# Designing a minibinder against RNA polymerase subunit sigma-24

A surface that mixes greasy and charged side chains poses a chemical problem: a binder must cover the nonpolar parts without stranding charges away from water or a partner. The site considered here is such a surface, formed by helices of RNA polymerase subunit sigma-24 from Chitinophagaceae. All structures and effects below come from a predictive model and may differ from real binding.

Target sequence: MKDKAHLVYLQNRVAYARDQVAYKELFLHFYPMLRKLAVLIIQQEHLAEEIVSDVMTRLWTMETKLAYIDHLKMYLLTATRNTAITYLKKYRREACLPEMMVGDEPVPGNEPDQHLATKELSLLIERAVKTLPHQCQLVFRLIKEEGLSYKEAGSVLELSQNTLETHMRTALKRLKGALDTYLLKKKS

Starting design, an 87-residue minibinder: MNLERIFRRAKRRAKSERERELLERLFRRIKEFEEKYGEIPAEIQALYFMAKMFYRAGRESGRYNENELLGRVLYIEGQLKRAAEKR

Predicted starting complex, target first:
């Protein structure tokens, strides 16, 4: 489901017709993305579910105001982040997302040319992404998995473009290192 | 897993014994499905969320409807049964 016109249609059905089927479809479309973001921020699965529940409930209770949101995806991502920050403060956390600096990371030296199995490569990438510092993982997932521009990701996470670029460089470097290590072990 | 906390929270908010029984029934059926098959289909997750959301909204507005909750529980149980048959 990627057709913006269809999402706007569903949005209007919920806003004006109180269409529960349309609401379910919006939930199915957005829930995985919002939950992933919430989990990365709050680091507790059950609280992440509460955060996304609060956000999706607000989507329903907005009634006709929902129709005036121009970029529903950006609205929901921002609402999820803000709600997660509120939850963190409630549980004695004041800090925003931790900032990560990759200071002394070794420079990856190689670009091995080898055909890789699609499923095995996908699992390797997912495992490597999960090892990233939390803010790096957030940036990588928003930009690469959710297709946000740097400007959009910066808006959601309240990060500068320079900070986003640094996180993306760190993430890609980590993935390259994991791939290189995997290819070396495969030659053994 | 946070299922017990979710259940305890829902039980605390119940206004009647029937309401509590319906929520407990729904929780147990979903938990049993997850334990047996390792996952809960996305459609059923959405239906479960909606049942919880509309139940909460009814509690907050004072317009709770036990028959509506029962209907959603029965529908979700039917969908769980269909999902199990596809396994």

The binder's third helix lies across target Y23, F27 and W60, with its first and fourth helices adding contacts. Each candidate is built from the best design so far and compared with it. Changed residues always belong to the binder.

## 1. R5->L and F54->L

R5, in the first helix, rests against target H46, while F54, in the third, meets target Q20 and W60. For these changes, the model expects binding to fall steeply. No reliable pose emerges. Losing the aromatic ring beside W60 may contribute, but the two effects cannot be separated.

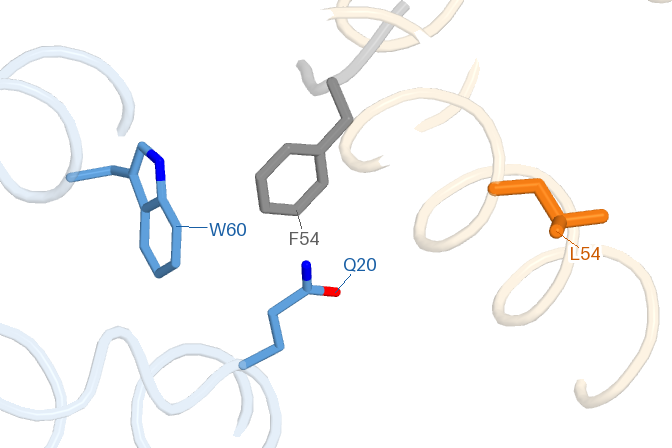
F54->L near target Q20 and W60, with the variant laid onto the earlier pose; the old side chain is gray, the new one orange and target residues blue. These views use one predicted model apiece and draw its polar contacts as dashes; the text goes by what most predictions agree on, which may be fewer bonds.

## 2. E43->A

E43, in the third helix, forms a salt bridge with target K24. Given alanine here, the variant is expected to bind far less well than the best design so far. The model cannot place it with confidence, suggesting that pairing an acid with this lysine helps anchor the helix.

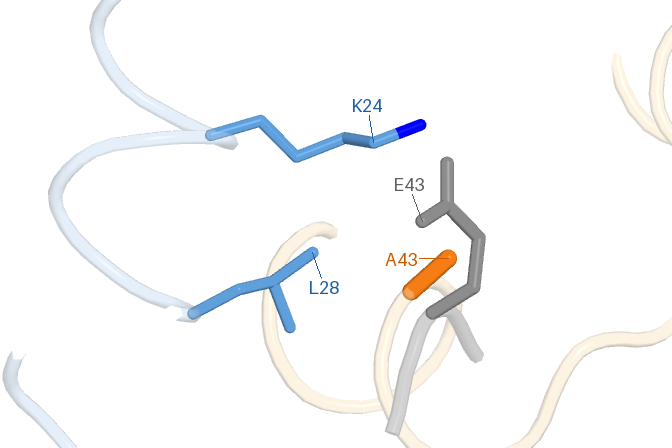
E43->A beside target K24 and L28.

## 3. N2->L and M53->G

N2, in the opening loop, has no lasting contact, whereas M53, in the third helix, nestles against target Y23, T57 and W60. Once both changes are introduced, the design becomes a much weaker predicted binder, with no dependable pose. Glycine is the likelier cause, since it removes a packing side chain and tends to destabilize helices.

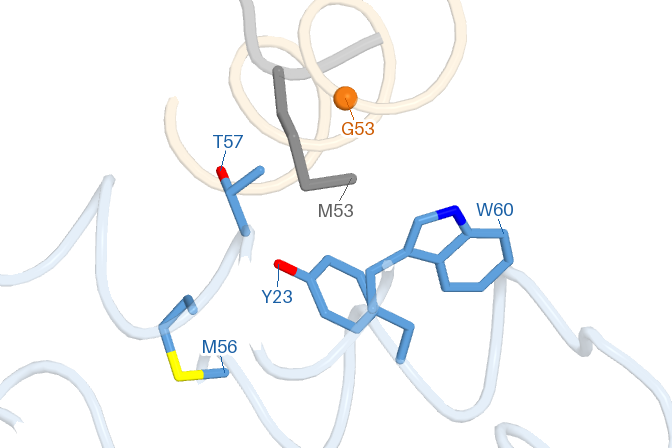
M53->G among target Y23, M56, T57 and W60.

## 4. R5->A

This change shortens the arginine that rests on target H46. The binder with R5->A is predicted to bind more avidly than the best design so far, and the change is kept. A5 makes no persistent contact, so the gain may come from removing a bulky, flexible side chain, or from alanine's preference for helices.

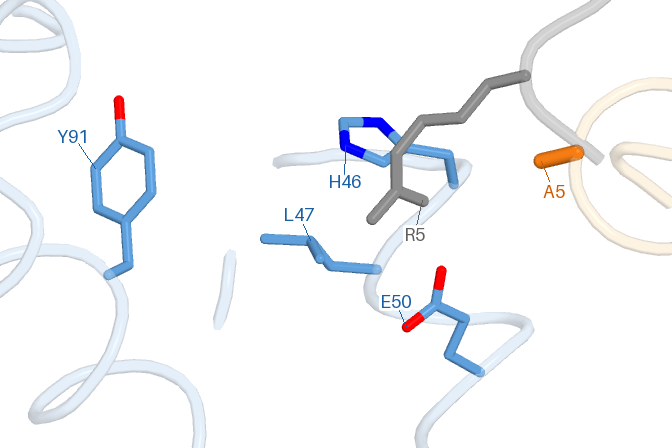
R5->A with target H46, L47, E50 and Y91.

## 5. Q45->Y and L47->Y

In the third helix, Q45 only grazes target Y31, and L47 brushes target K24. With tyrosine at both, the model expects binding to drop sharply, and it finds no convincing pose. The interface margins may lack room for large rings, though either change could be responsible.

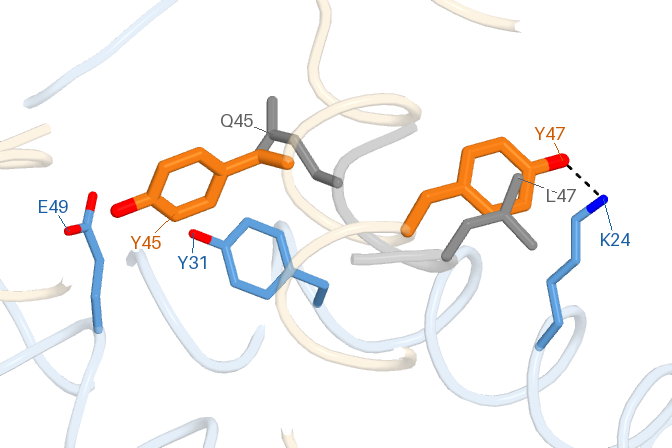
L47->Y and Q45->Y with target K24, Y31 and E49.

## 6. F54->D and R72->A

F54 lies against target Q20 and W60, and R72, in the fourth helix, hydrogen-bonds to that same glutamine. Given these changes, the variant is expected to fall far short of the best design so far. Its placement becomes uncertain, plausibly because a charge replaces the ring beside tryptophan just as the hydrogen-bond donor disappears.

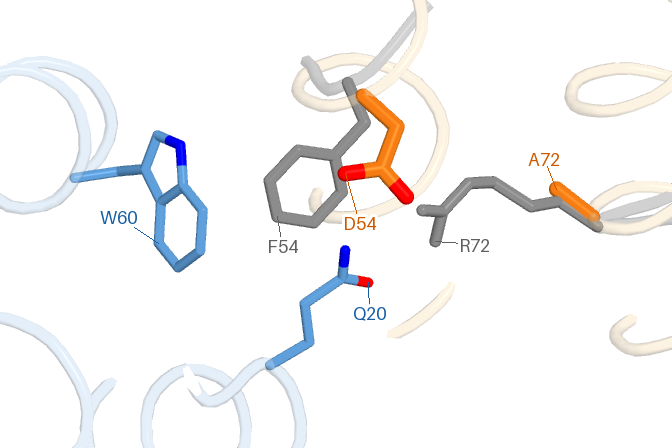
F54->D and R72->A near target Q20 and W60, with the variant laid onto the earlier pose.

## 7. I6->L and R9->L

Neither first-helix residue holds a steady contact at this stage, although R9 paired with target E50 in the starting design. Once both become leucine, the design is a tighter predicted binder, and the pair is carried forward. Neither leucine engages the target consistently, so contacts do not explain the gain; a more stable helix is one possibility.

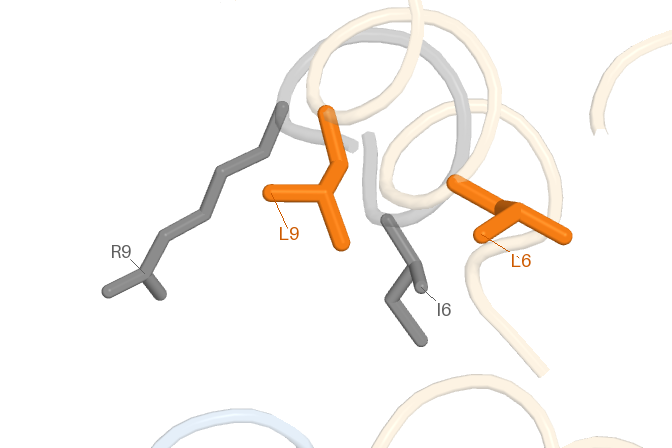
R9->L and I6->L, with no target residue close enough to draw.

## 8. M53->T and S61->L

M53 spans target Y23, T57 and W60, while S61, further along the third helix, has no regular partner. The altered binder is predicted to bind much less avidly than the best design so far. T53 keeps Y23 and T57 but loses W60. The pose shifts, bringing binder L61, F54 and R63 to target T61, Y23 and E63, respectively. These additions apparently cannot offset the disturbed packing.

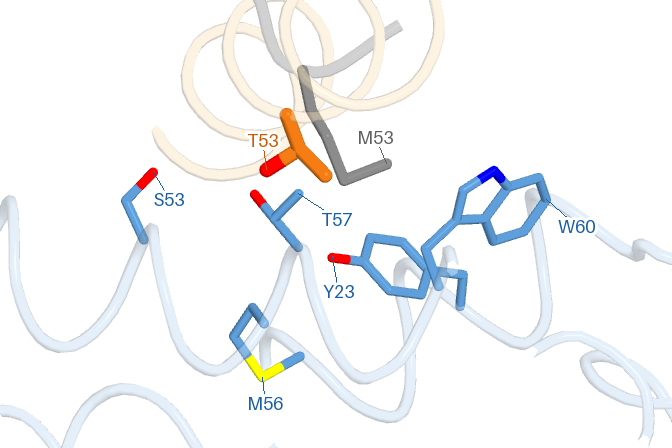
M53->T among target Y23, S53, M56, T57 and W60.

## 9. F54->L and S61->L

F54 contacts target Q20 and W60, and S61 has no stable contact. For leucine at both, the model expects binding to fall markedly, leaving no trustworthy pose. Each change has appeared in another unfavorable pair, so their shares of the loss are unclear.

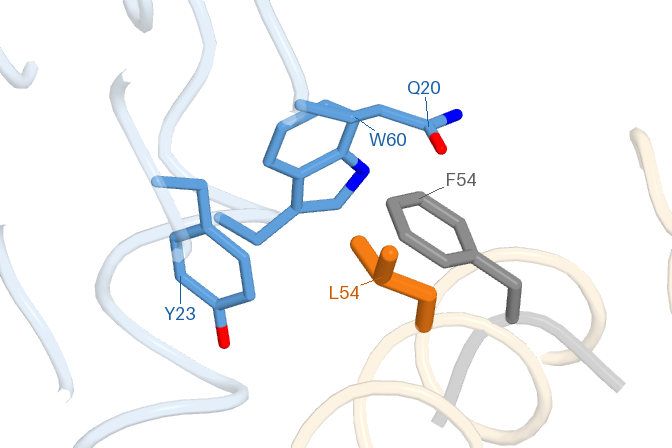
F54->L beside target Q20, Y23 and W60.

## 10. F27->Y and E43->D

The binder's F27, in the second helix, has no sustained target contact, while E43 both leans on target K24 and pairs with its charge. Given these changes, the variant is expected to roughly equal the best design so far, and it is not adopted. Binder Y27 remains unengaged. D43 loses the packing but preserves the salt bridge, suggesting that charge matters more here than length.

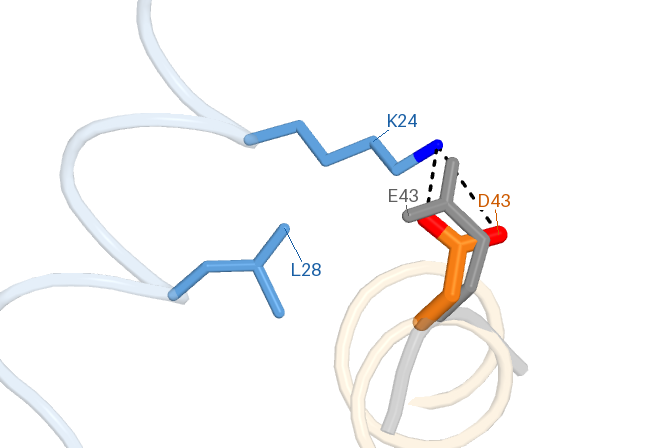
E43->D beside target K24 and L28.

## 11. M1->E and R63->E

Both are loop residues: M1 hydrogen-bonds through its backbone to target E49, and R63 has no steady partner. Once both become glutamate, the design is a weaker predicted binder. Neither new residue holds a contact. Repulsion from the acidic patch around E49 could explain the lost hydrogen bond, though R63->E may also contribute.

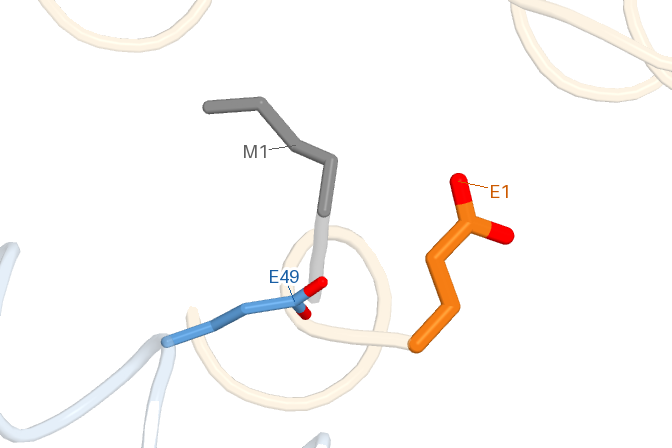
M1->E near target E49, with the old binder laid onto the new pose.

## 12. A46->Y and M50->Q

Within the third helix, A46 fits against target F27 and L28, and M50 against target Q20, Y23 and K24. The binder with both changes is predicted to bind far less avidly than the best design so far. No credible pose is found. Tyrosine may crowd a space suited to a methyl group, and glutamine may be too polar for methionine's place.

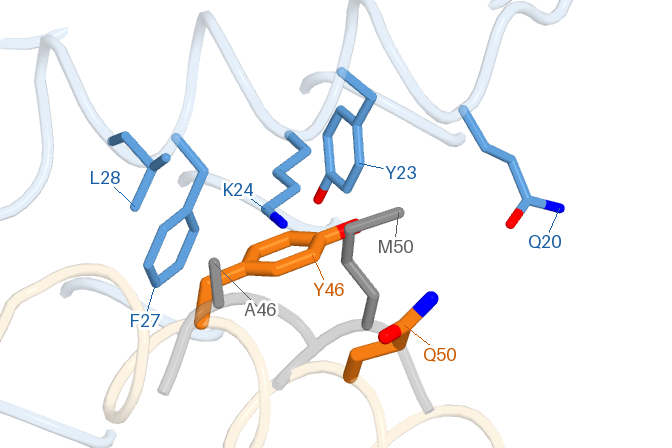
A46->Y and M50->Q with target Q20, Y23, K24, F27 and L28.

## 13. M53->T

Here the methionine touching target Y23, T57 and W60 is changed alone. For M53->T, the model expects binding to fall. T53 retains only T57, although binder F54 picks up Y23. Short, branched threonine probably cannot reach across the aromatic patch. The larger loss in candidate 8 suggests that S61->L added a penalty there.

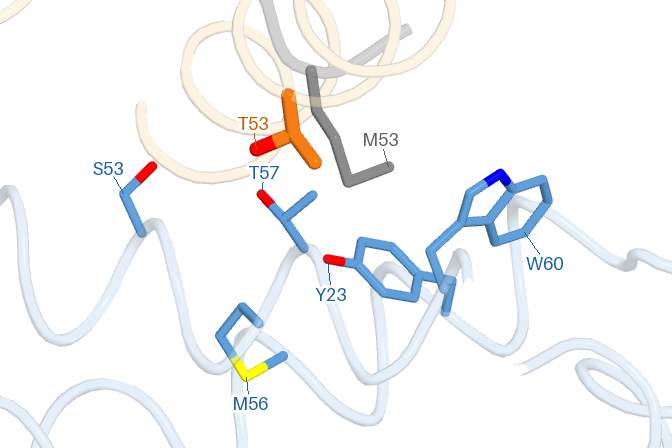
M53->T with target Y23, S53, M56, T57 and W60.

## 14. L47->D and K52->L

In the third helix, L47 lightly touches target K24, and K52 has no consistent contact. Given these changes, the variant is expected to surpass the best design so far, and both are retained. D47 forms a salt bridge with K24, while L52 stays unengaged. The pose shifts, settling binder M1 on target F27 and Y31, and binder A5 on target H46. The added charge pair is a plausible cause, but neither change is tested alone.

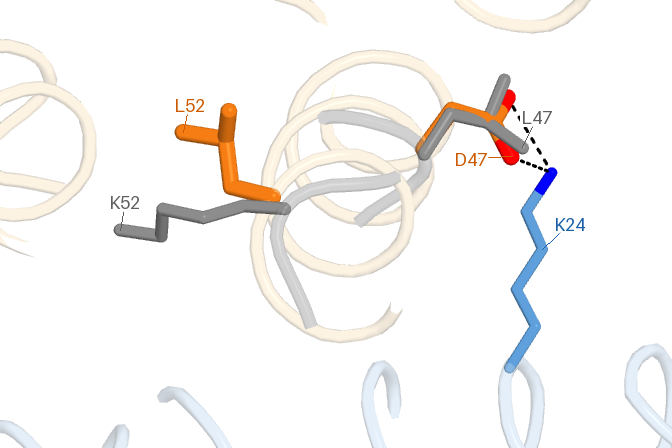
L47->D and K52->L with target K24.

## 15. F54->L

F54, still against target Q20 and W60, is now changed by itself. Once leucine is introduced, the design becomes a weaker predicted binder. L54 keeps both partners and adds target Y23, so lost contacts are not the explanation. A flat aromatic ring may simply fit beside tryptophan better than a branched chain does.

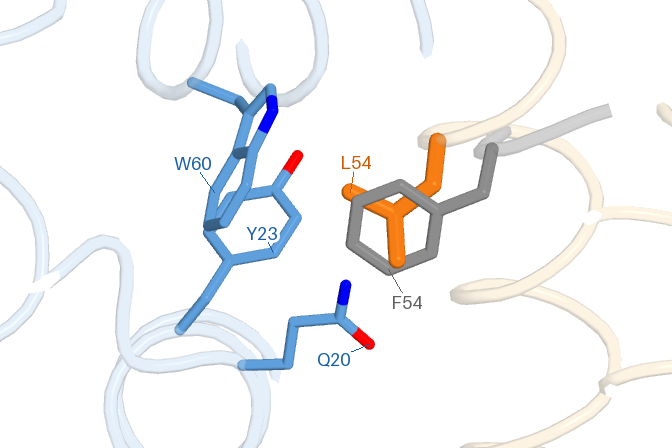
F54->L among target Q20, Y23 and W60.

## 16. A5->S and M53->L

A5 now sits against target H46 and E49, and M53 against target Y23, T57 and W60. The binder with these changes is predicted to bind less avidly than the best design so far. S5 preserves its contacts, but L53 loses W60, as threonine did. This points to methionine's reach, although serine may carry some of the cost.

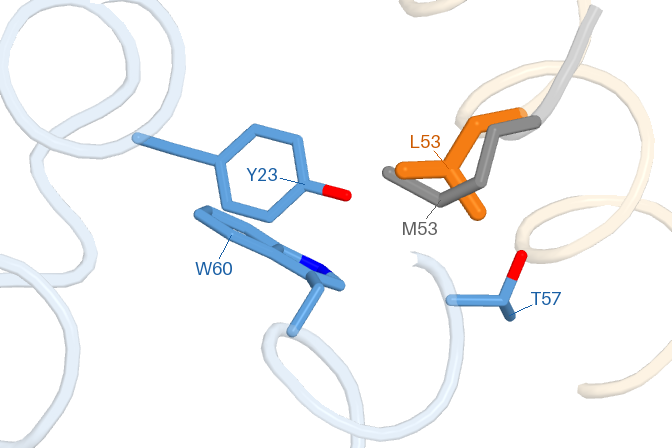
M53->L with target Y23, T57 and W60.

## The final design and what the target asks of a binder

Candidate 14 is the best overall, combining R5->A, I6->L, R9->L, L47->D and K52->L. Its interface is confidently modelled, and it is predicted to bind far better than the starting design.

Final sequence: MNLEALFRLAKRRAKSERERELLERLFRRIKEFEEKYGEIPAEIQADYFMALMFYRAGRESGRYNENELLGRVLYIEGQLKRAAEKR

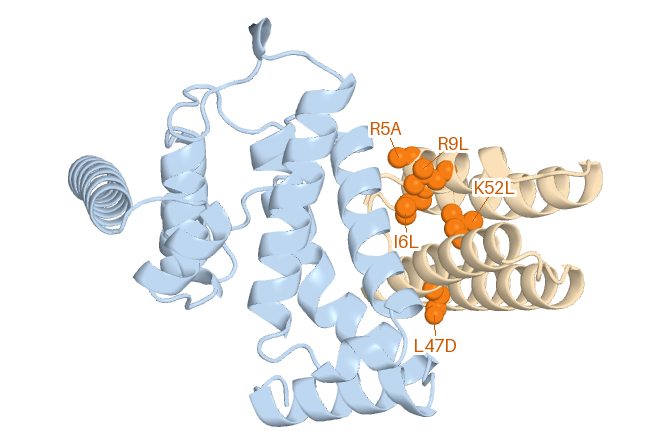
The whole final complex, with the target pale blue, the binder pale orange and side chains that differ from the start shown as orange spheres.

The predictions favor a nonpolar face on the binder's third helix, with long, flexible M53 reaching target W60 and aromatic F54 beside it. Small A46 and hydrophobic M50 complete this face with F49, whose contacts with target F27, S53 and M56 go untested. At its edge, they favor acids at binder positions 43 and 47, facing target K24. Binder R56 and R72 add hydrogen bonds to target S53 and Q20, respectively, though their individual value is unknown.

Near the binder's N-terminus, the favored design has M1 on target F27 and Y31, a small residue at position 5 beside target H46, and leucines at 6 and 9 against target E49 and E50.

The predictions argue against shortening M53, replacing the ring of F54 or removing the charge at 43. On evidence from paired changes only, they also discourage tyrosines at 45 to 47, glutamine at 50, leucine at 61 and glutamates at 1 and 63.